Client: The target is a RiboL-PSP-HEPN domain-containing protein from the pseudomallei group.

Target sequence: MTDRRSHHDDDLLSLIDELEAESRAIDARMSHLDALVSWHDFLIFEAENLAKLQRSLADIREQSGQIPHAPHDVRRFRLGLLWMGAVAAYEGAMHELFVNTLRVESLRAKALDRLRQLIRDGASPHRDIKTADAQSVTRWFTLTTIADPLVAAKRFDTLYGIATITPDPAWCRRVLGIRNAFAHRNGIGVDIREEALHELIDRLDDLASEFHSAFLHEAGKLTET

Starting minibinder: MSRESKSLGERIRDEIKAVEYLAGRRRILQILQSDLSVDEVIEVLEELKAAGVDPEIADLEEQVIDYLRADDGESLRRYRRRR

Computed backbone of the complex, before any changes:
């Protein structure tokens, strides 16, 4: 009796067993590839989002230096417009960040799981949010403004656990209070200097960059495997 | 390029290549699991080998053909009966 016949049967059947094992694993491999692509696309879109905000803030800074020597109330009005513009640009960037995070399945799943746990524990972030689905999360962001940097940071913390990016509440109250004074009360009782606007611009840029870095760090975990 | 500087884009390209290789191997399995006769399996694998661009897949296709010819397809028939 030769080993060749017995060994030959094992050769094809052993190859088939290998192929069957690979075939069972390919779906997991495809899912990993989809995750890599989703994060890559997110990082590209978010880098463009951050760059747009930074260009807007730089443009606002440049305009503040071009305010003509004019009566105090004209300079105050123009600085008020620039203040409102900086806050609006930041709000737009945070809204775009939120939209981009929901396009990534792994981030969306994490946010829905965290929201579901909060609802289950009786700690829903809003009384009108009773179910954890993408529509409910989107509705939550439209029910209240995120122009307040504190509100925006708390929402990203709720969804993704990024509490270390939470800005000082007293600063946030001052930023929004000044914006509201100009938007609704013609800036009554508020006198903004160019230096204060520049400090706002610098801090908003820092906050947005911190969010970008946090999500870049999360993406890095996928490239380490 | 440093081995520690592989970007996410480079990871994606590497993963695409790996998935394409595994898909080529899965196709061979699907042909072996088909209702085709042993002679028809050999004919299809010869056609795929001639049309293919991946030399590792072509080598595997040839190896399977060689196995099928060596025992006149008996191992494949046994495999299909036990499925």
């Amino acid at each position: 009796m030769t080993d060749r016949r017995s060994h030959h049967d094992d050769d094809l059947l052993s190859l088939i067993d290998e192929l069957e094992a690979e075939s069972r694993a390919i779906d997991a491999r495809m899912s990993h590839l989809d995750a890599l692509v989703s994060w890559h696309d997110f990082l590209i879109f978010e880098a463009e989002n951050l760059a747009k905000l930074q260009r807007s803030l730089a443009d606002i800074r440049e305009q503040s230096g071009q305010i003509p020597h004019a009566p105090h109330d004209v300079r105050r009005f123009r600085l008020g417009l620039l203040w409102m513009g900086a806050v609006a640009a930041y709000e737009g960037a945070m809204h775009e960040l939120f939209v981009n995070t929901l396009r990534v399945e792994s981030l969306r799943a994490k946010a829905l799981d965290r929201l579901r746990q909060l609802i289950r524990d009786g700690a829903s972030p809003h009384r009108d949010i009773k179910t954890a689905d993408a529509q409910s999360v989107t509705r939550w962001f439209t029910l209240t403004t995120i122009a307040d940097p504190l509100v925006a940071a708390k929402r990203f913390d709720t969804l993704y656990g990024i509490a270390t990016i939470t800005p000082d509440p007293a600063w946030c109250r001052r930023v929004l209070g000044i914006r509201n004074a100009f938007a609704h009360r013609n800036g009554i009782g508020v006198d903004i200097r160019e230096e204060a606007l520049h400090e706002l611009i610098d801090r908003l840029d820092d906050l947005a960059s911190e969010f970008h870095s946090a999500f870049l760090h999360e993406a890095g975990k996928l490239t380490e495997t | 390029m440093s081995r520690e500087s592989k970007s996410l884009g480079e990871r994606i390209r590497d993963e695409i290549k790996a998935v394409e290789y595994l898909a080529g191997r899965r196709r061979i399995l699907q042909i072996l699991q088909s209702d085709l006769s042993v002679d028809e399996v050999i004919e299809v694998l010869e056609e795929l080998k001639a049309a293919g661009v991946d030399p590792e897949i072509a080598d595997l296709e040839e190896q399977v053909i060689d196995y099928l010819r060596a025992d006149d397809g008996e191992s494949l028939r046994r495999y299909r009966r036990r499925r």

Consultant: All structures and binding effects here are a model's predictions, presumably reasonable but not measured.

Client: The first mutant has threonine in place of Val64, lysine in place of Leu68 and tyrosine in place of Ser75. The first two, in binder helix 3, graze target Leu15 and Leu12; Ser75, in helix 4, hydrogen-bonds to target Asp9 and touches Leu12. Is predicted binding less effective?

Consultant: Yes, it is predicted to be less effective. Tyr75 meets Asp9 without the hydrogen bond, and the other two make no lasting contact. Polar replacements may suit this leucine patch poorly.

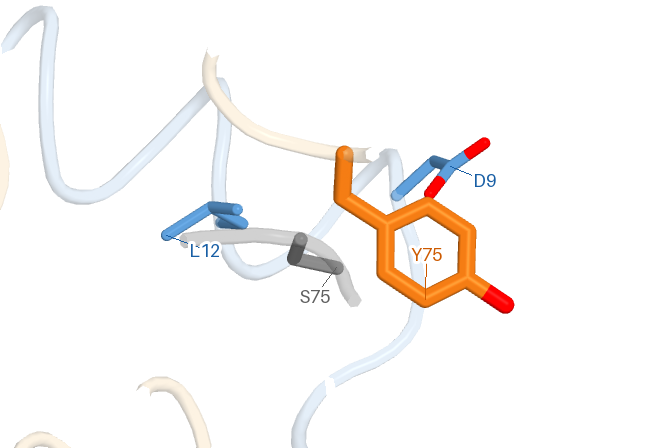
Tyrosine in place of Ser75 near target Asp9 and Leu12, with the old side chain gray, the new orange and the target blue. Throughout, dashed lines are the polar contacts of just the one model drawn; a bond that most other predictions lack is treated as absent in the text.

Client: Take serine in place of Leu8 and phenylalanine in place of Ile12, in helix 1. Both originals touch target Leu36 and His40; Leu8 also reaches Trp39, and Ile12 reaches Val37. Gain, loss or neutral?

Consultant: A predicted loss. Ser8 only grazes target Thr223, while Phe12 meets Leu36, Ala219 and Thr223. Giving up the packing on Trp39 and His40 probably hurts.

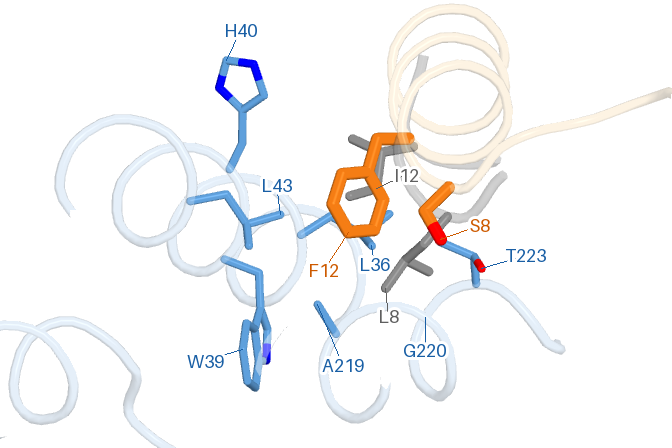
Serine in place of Leu8 and phenylalanine in place of Ile12, with the old binder overlaid on the new pose, near target Leu36, Trp39, His40 and Thr223.

Client: Consider threonine in place of Gln33, isoleucine in place of Val64 and phenylalanine in place of Tyr67. Gln33 grazes target Glu20, Val64 grazes Leu15, and Tyr67, in helix 3, covers Asp11, Leu12 and Leu15. Enhancing or reducing for affinity?

Consultant: Expected to be neither, so the parent sequence stays. Thr33 loses contact and Phe67 keeps Asp11 and Leu12, while Ile64 takes over Leu15, perhaps compensating.

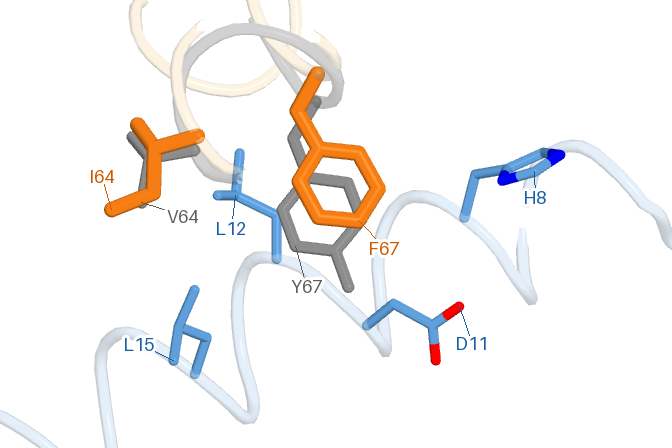
Isoleucine in place of Val64 and phenylalanine in place of Tyr67, near target Asp11, Leu12 and Leu15.

Client: Helix 1 gets threonine in place of Ile16 and isoleucine in place of Val19. Both originals touch target Leu33, and Val19 also meets Arg29 and Met30. Does this sacrifice strength?

Consultant: No, predicted strength improves, and this becomes the parent sequence. Thr16 only brushes Leu33, but binder Ile12 now reaches it. Ile19 keeps valine's partners and may fill that nonpolar patch better, though neither substitution is tested alone.

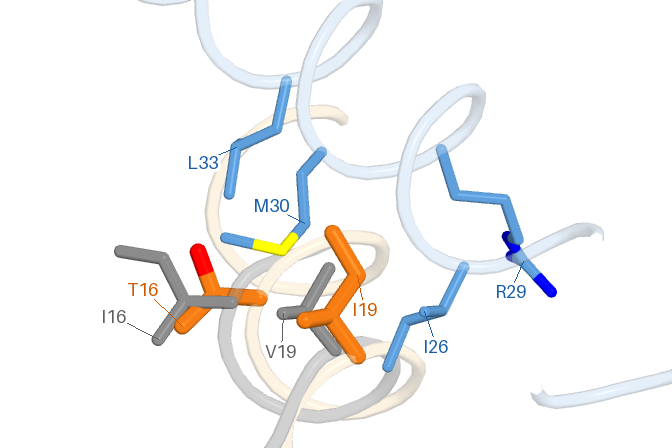
Threonine in place of Ile16 and isoleucine in place of Val19, near target Arg29, Met30 and Leu33.

Client: Would I regret ordering valine in place of Lys6, aspartate in place of Ile12 and tyrosine in place of Arg82? Ile12 rests on target Leu33, Leu36, Val37 and His40. Lys6, in a loop, grazes Thr223, and Arg82, in helix 4, grazes Leu13.

Consultant: Probably; predicted binding gets far worse. None of the new residues holds a contact, the binder shifts, and its Leu8 loses its packing. A charge facing that greasy surface is the likeliest cause.

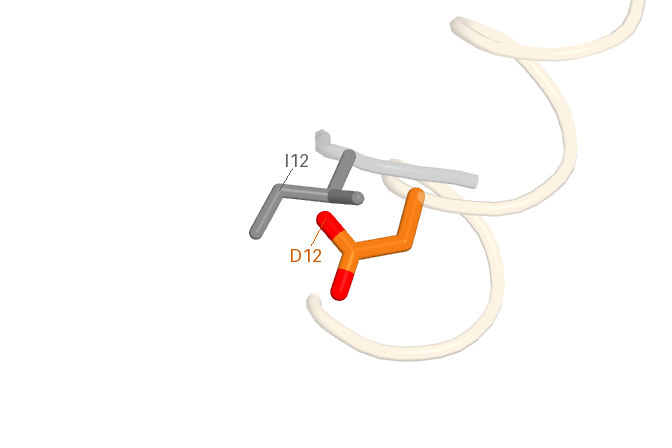
Aspartate in place of Ile12, with the old binder overlaid on the new pose and no target residue close enough to draw.

Client: Rate tyrosine in place of both Ile19 and Leu29, in helix 1. Ile19 touches target Arg29, Met30 and Leu33; Leu29 touches Leu19 and Glu20.

Consultant: Negative for predicted affinity, most likely. Tyr19 keeps Met30 and finds Ile26 but loses the others. Tyr29 adds Ile16 and Ser23, yet binder Tyr79 loses target Glu20. The rings may be too bulky.

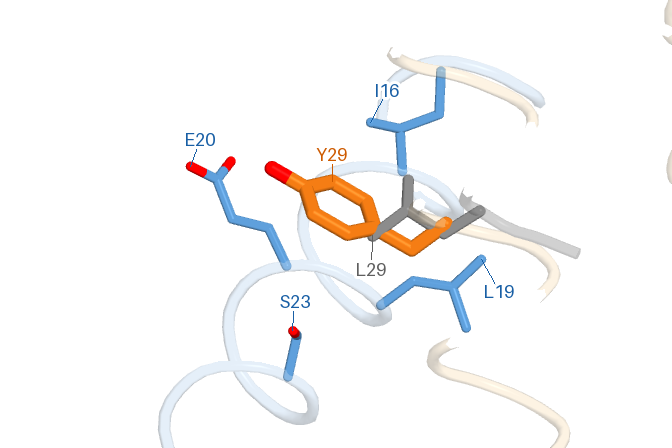
Tyrosine in place of Leu29, near target Ile16, Leu19, Glu20 and Ser23.

Client: Take histidine in place of both Arg11 and Arg78. Arg11, in helix 1, hydrogen-bonds to target His32 and touches Thr223; Arg78, in helix 4, forms a salt bridge with Asp9. Is binding less effective?

Consultant: No, it is predicted to be more effective, and both carry forward. His11 keeps Thr223, His78 grazes Leu13, and binder Tyr67 gains target Asp10. With two polar interactions gone, the contacts don't readily explain it.

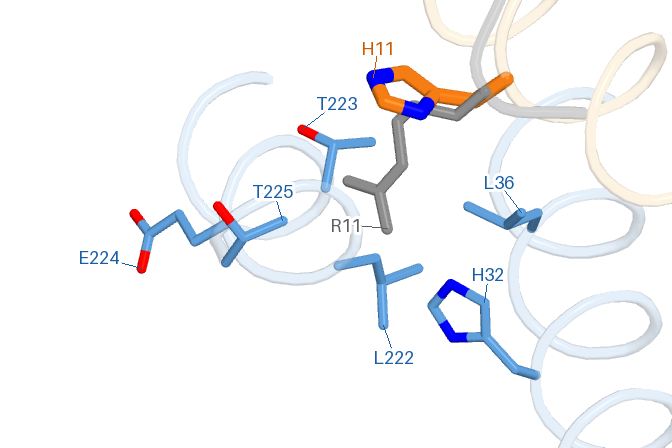
Histidine in place of Arg11, near target His32 and Thr223.

Client: Label leucine in place of both Ile19 and Tyr67. Ile19 meets target Arg29, Met30 and Leu33. Tyr67 hydrogen-bonds to the backbone of target Asp9 and covers Asp10, Asp11, Leu12 and Leu15.

Consultant: Neutral in the predictions, leaving the parent sequence unchanged. Leu19 keeps the same partners, suggesting that a similar aliphatic side chain serves. Leu67 retains only Asp11 and Leu12, at no evident net cost.

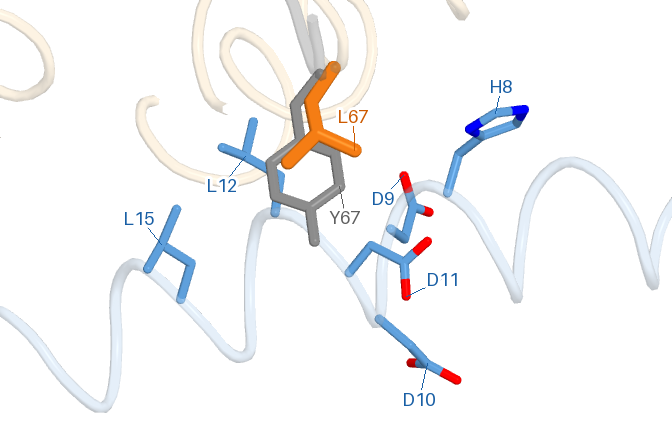
Leucine in place of Tyr67, beside target Asp9, Asp10, Asp11, Leu12 and Leu15.

Client: What about histidine in place of Leu32, in helix 1, and glutamine in place of Leu76, in helix 4? Leu32 touches target Ile16, and Leu76 grazes Leu12. Enhancing or reducing?

Consultant: Expected to reduce affinity. His32 keeps Ile16 and Gln76 has no lasting partner, while binder Ser75 and Tyr79 lose target Leu12 and Ile16 respectively. Added polarity may loosen this hydrophobic region.

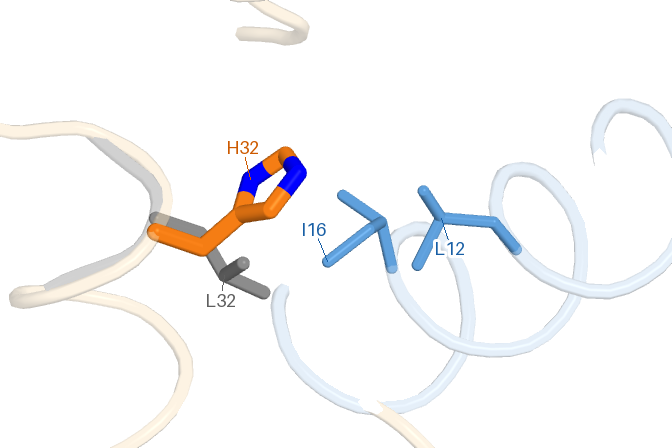
Histidine in place of Leu32, near target Leu12 and Ile16.

Client: Consider asparagine in place of Arg3, glycine in place of Ser5 and methionine in place of Ala18. The first two are loop residues without stable contacts; Ala18, in helix 1, grazes target Arg29. Is strength sacrificed?

Consultant: No, modelled strength improves, giving a new parent sequence. Met18 lies against Arg29, plausibly because it is long enough to reach. The loop residues still hold no contact, but could contribute indirectly.

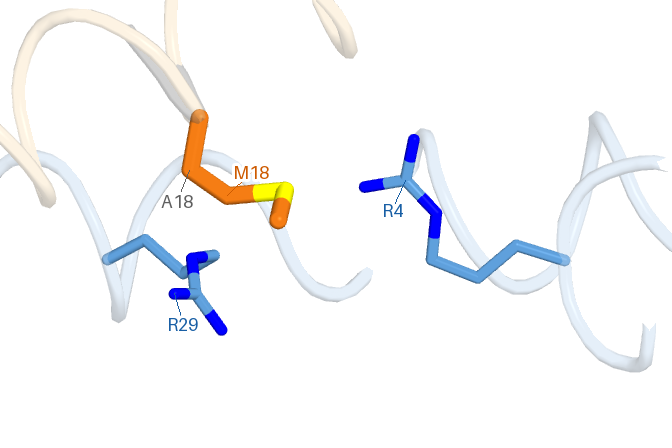
Methionine in place of Ala18, near target Arg4 and Arg29.

Client: Would I regret arginine in place of Leu8, serine in place of Arg25 and histidine in place of Leu29, all in helix 1? Leu8 touches target Leu36, Trp39 and His40. Arg25 forms salt bridges with Glu18 and Glu22 and touches Leu19, while Leu29 meets Leu19 and Glu20.

Consultant: Probably; predicted binding is far worse. The binder cannot be placed reliably, so new contacts are unknown. Removing two hydrophobic anchors and the salt bridges together may be too much.

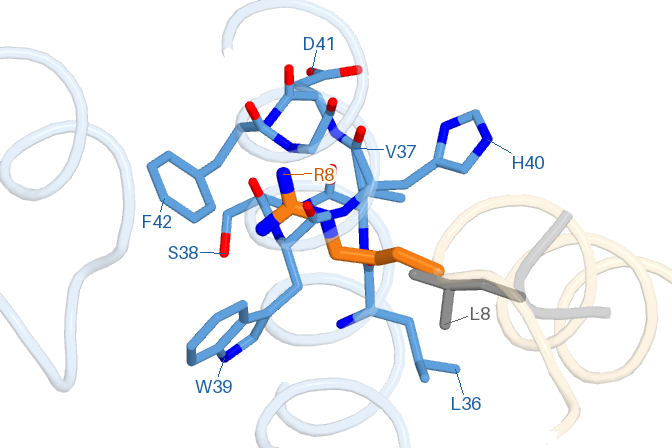
Arginine in place of Leu8, overlaid on the parent's pose, near target Leu36, Trp39 and His40.

Client: Rate leucine in place of His11, tyrosine in place of Arg25 and phenylalanine in place of Leu29. His11 touches target Thr223, Arg25 pairs with Glu18 and Glu22, and Leu29 meets Leu19 and Glu20.

Consultant: Most likely negative, by the predictions. Leu11 adds target Leu36 and Phe29 adds Ile16, but Tyr25 forms no salt bridges, and binder Tyr79 again loses Glu20. Extra packing apparently cannot replace those polar interactions.

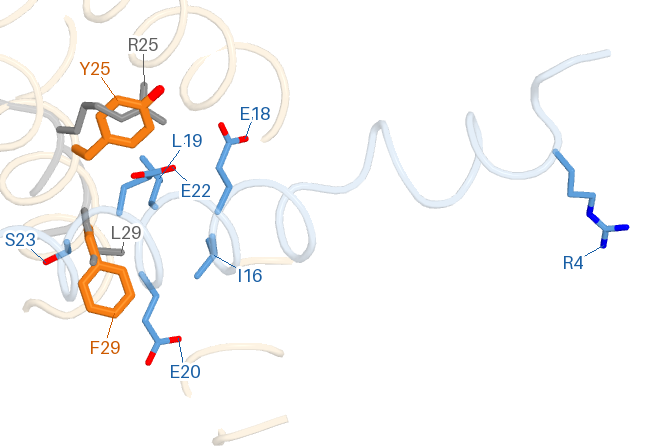
Tyrosine in place of Arg25 and phenylalanine in place of Leu29, near target Ile16, Glu18, Leu19, Glu20 and Glu22.

Client: Take methionine in place of Arg25 and lysine in place of Tyr79. Arg25 bridges target Glu18 and Glu22; Tyr79, in helix 4, touches Ile16 and hydrogen-bonds to Glu20. Is binding less effective?

Consultant: Yes, far less in the predictions. Met25 touches target Leu19 and Glu22 without charge pairing, and Lys79 meets only Leu13. Both positions let go of their bonds to glutamates, which probably compounds the damage.

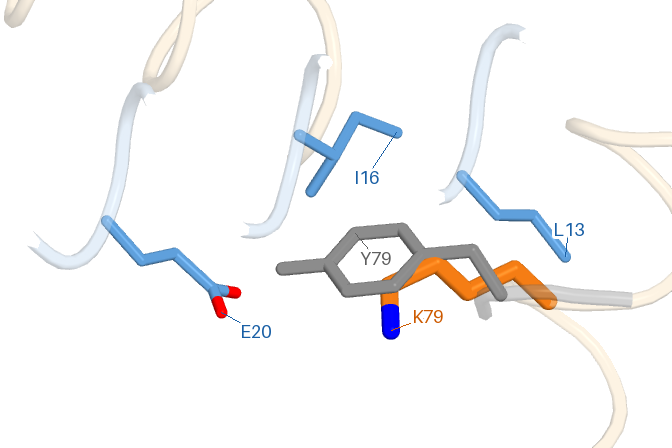
Lysine in place of Tyr79, near target Leu13, Ile16 and Glu20.

Client: Label glutamate in place of Leu22, leucine in place of Arg26 and phenylalanine in place of Tyr79. In helix 1, Leu22 touches target Glu22 and Ile26, while Arg26 touches Ile26, hydrogen-bonds to Ser23 and pairs with Asp27. Tyr79 holds target Ile16 and Glu20.

Consultant: A computed loss. The new glutamate pairs with target Arg29, but Leu26 only brushes Ser23, and Phe79, lacking the hydroxyl, keeps only Ile16. The lost polar bonds seem to outweigh the new one.

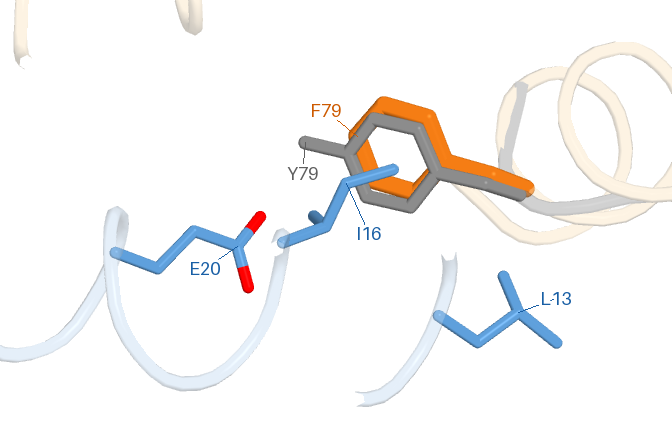
Phenylalanine in place of Tyr79, near target Ile16 and Glu20.

Client: Consider isoleucine in place of Arg25, proline in place of Arg26 and glutamate in place of Leu68. The arginines pair with target Glu18, Glu22 and Asp27; Leu68 grazes Leu12. Enhancing or reducing?

Consultant: Expected to reduce affinity sharply. Ile25 and Pro26 both touch target Ile26, and Glu68 meets Leu12, but the arginines' salt bridges vanish. Proline may also distort helix 1.

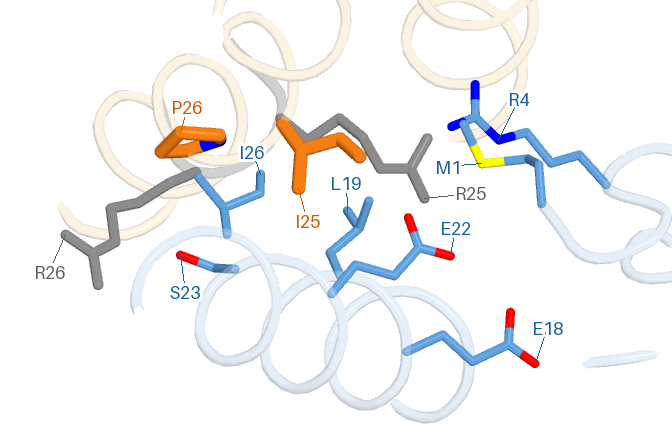
Isoleucine in place of Arg25 and proline in place of Arg26, near target Glu18, Glu22, Ser23 and Ile26.

Client: Does arginine in place of His11, with alanine in place of Ser75, sacrifice strength? His11 touches target Thr223, and Ser75 touches Leu12.

Consultant: Yes, predicted strength falls. Both contacts persist and Arg11 adds a hydrogen bond to Thr223's backbone, while binder Tyr67 loses its bond to target Asp9. That exchange doesn't clearly explain the result.

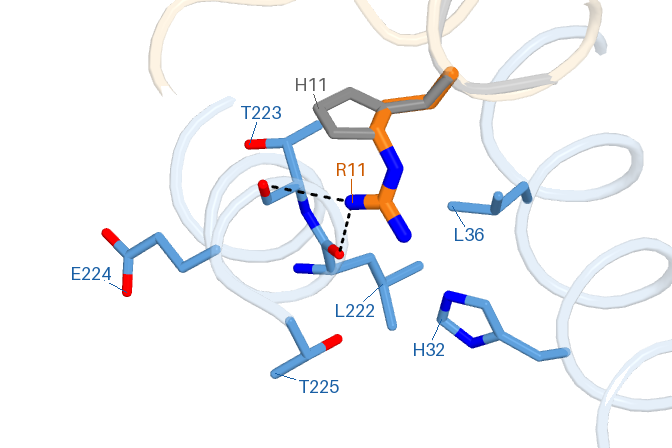
Arginine in place of His11, near target His32 and Thr223.

Client: Would I regret threonine in place of Leu8, valine in place of Ile12 and tryptophan in place of Glu15? The first two cover the target's Leu36 and His40 patch; Glu15, also in helix 1, pairs with Arg29 and touches Leu33.

Consultant: Probably; modelled binding gets much worse. Thr8 and Val12 keep only His40, Trp15 lies on Leu33, Leu36 and Val37, and binder Ile19 loses target Arg29 and Met30. Smaller anchors beside a bulky ring may unseat the helix.

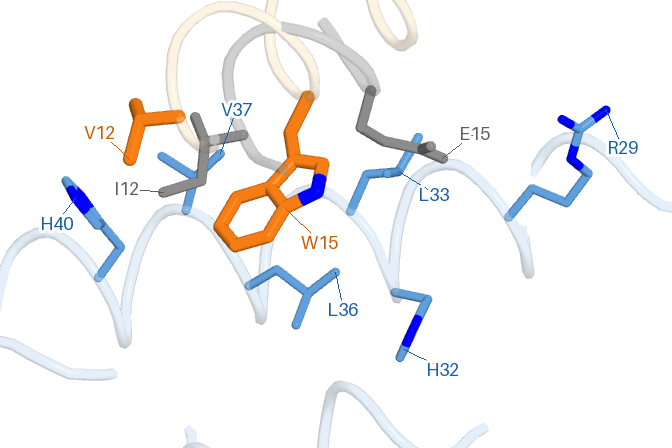
Valine in place of Ile12 and tryptophan in place of Glu15, near target Arg29, Leu33, Leu36, Val37 and His40.

Client: Rate arginine in place of His11, leucine in place of Tyr67 and alanine in place of Arg82. His11 touches target Thr223, Tyr67 spans Asp9 to Leu12 plus Leu15, and Arg82 pairs with Asp17.

Consultant: Negative for predicted affinity, most likely. Arg11 touches Leu36 and bonds to Thr223's backbone, Leu67 keeps Asp11 and Leu12, and Ala82 loses contact. Since Leu67 is tolerated in an earlier mutant, the returning arginine or the lost salt bridge is more suspect.

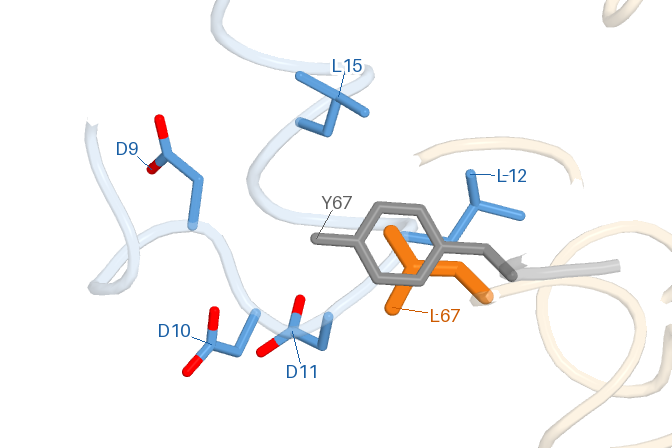
Leucine in place of Tyr67, near target Asp9, Asp11, Leu12 and Leu15.

Client: Which design is best overall?

Consultant: The parent sequence carrying Asn3, Gly5, His11, Thr16, Met18, Ile19 and His78. It is predicted to bind far better than the start, with a confidently modelled interface.

Final sequence: MSNEGKSLGEHIRDETKMIEYLAGRRRILQILQSDLSVDEVIEVLEELKAAGVDPEIADLEEQVIDYLRADDGESLRHYRRRR

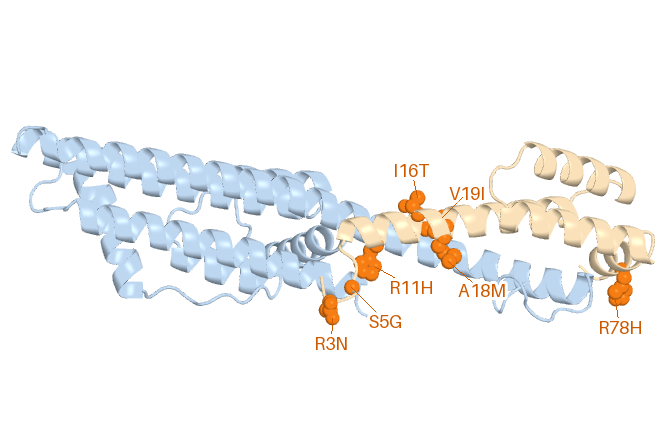
The final complex, with the target pale blue, the binder pale orange and side chains that differ from the start as orange spheres.

Client: What does this target want from a binder?

Consultant: Every mutant combines substitutions, so individual preferences are inferences. The predictions favor aliphatic anchors along binder helix 1: Leu8 and Ile12 against the target's Leu36 and His40 patch, isoleucine or leucine at 19 against Met30 and Leu33, and Leu29 and Leu32 against Leu19 and Ile16. They also favor Met18 beside target Arg29 and, less explicably, histidine at 11.

Acidic target residues call for complementary partners: binder Arg25 for Glu18 and Glu22, Arg26 for Asp27, Tyr79 for Glu20 and perhaps Arg82 for Asp17. Binder position 67 appears to accept several large hydrophobic side chains. The predictions argue against small or charged residues at 8 and 12, bulky rings at 15, 19 and 29, proline within helix 1, and trading the two central arginines for extra packing.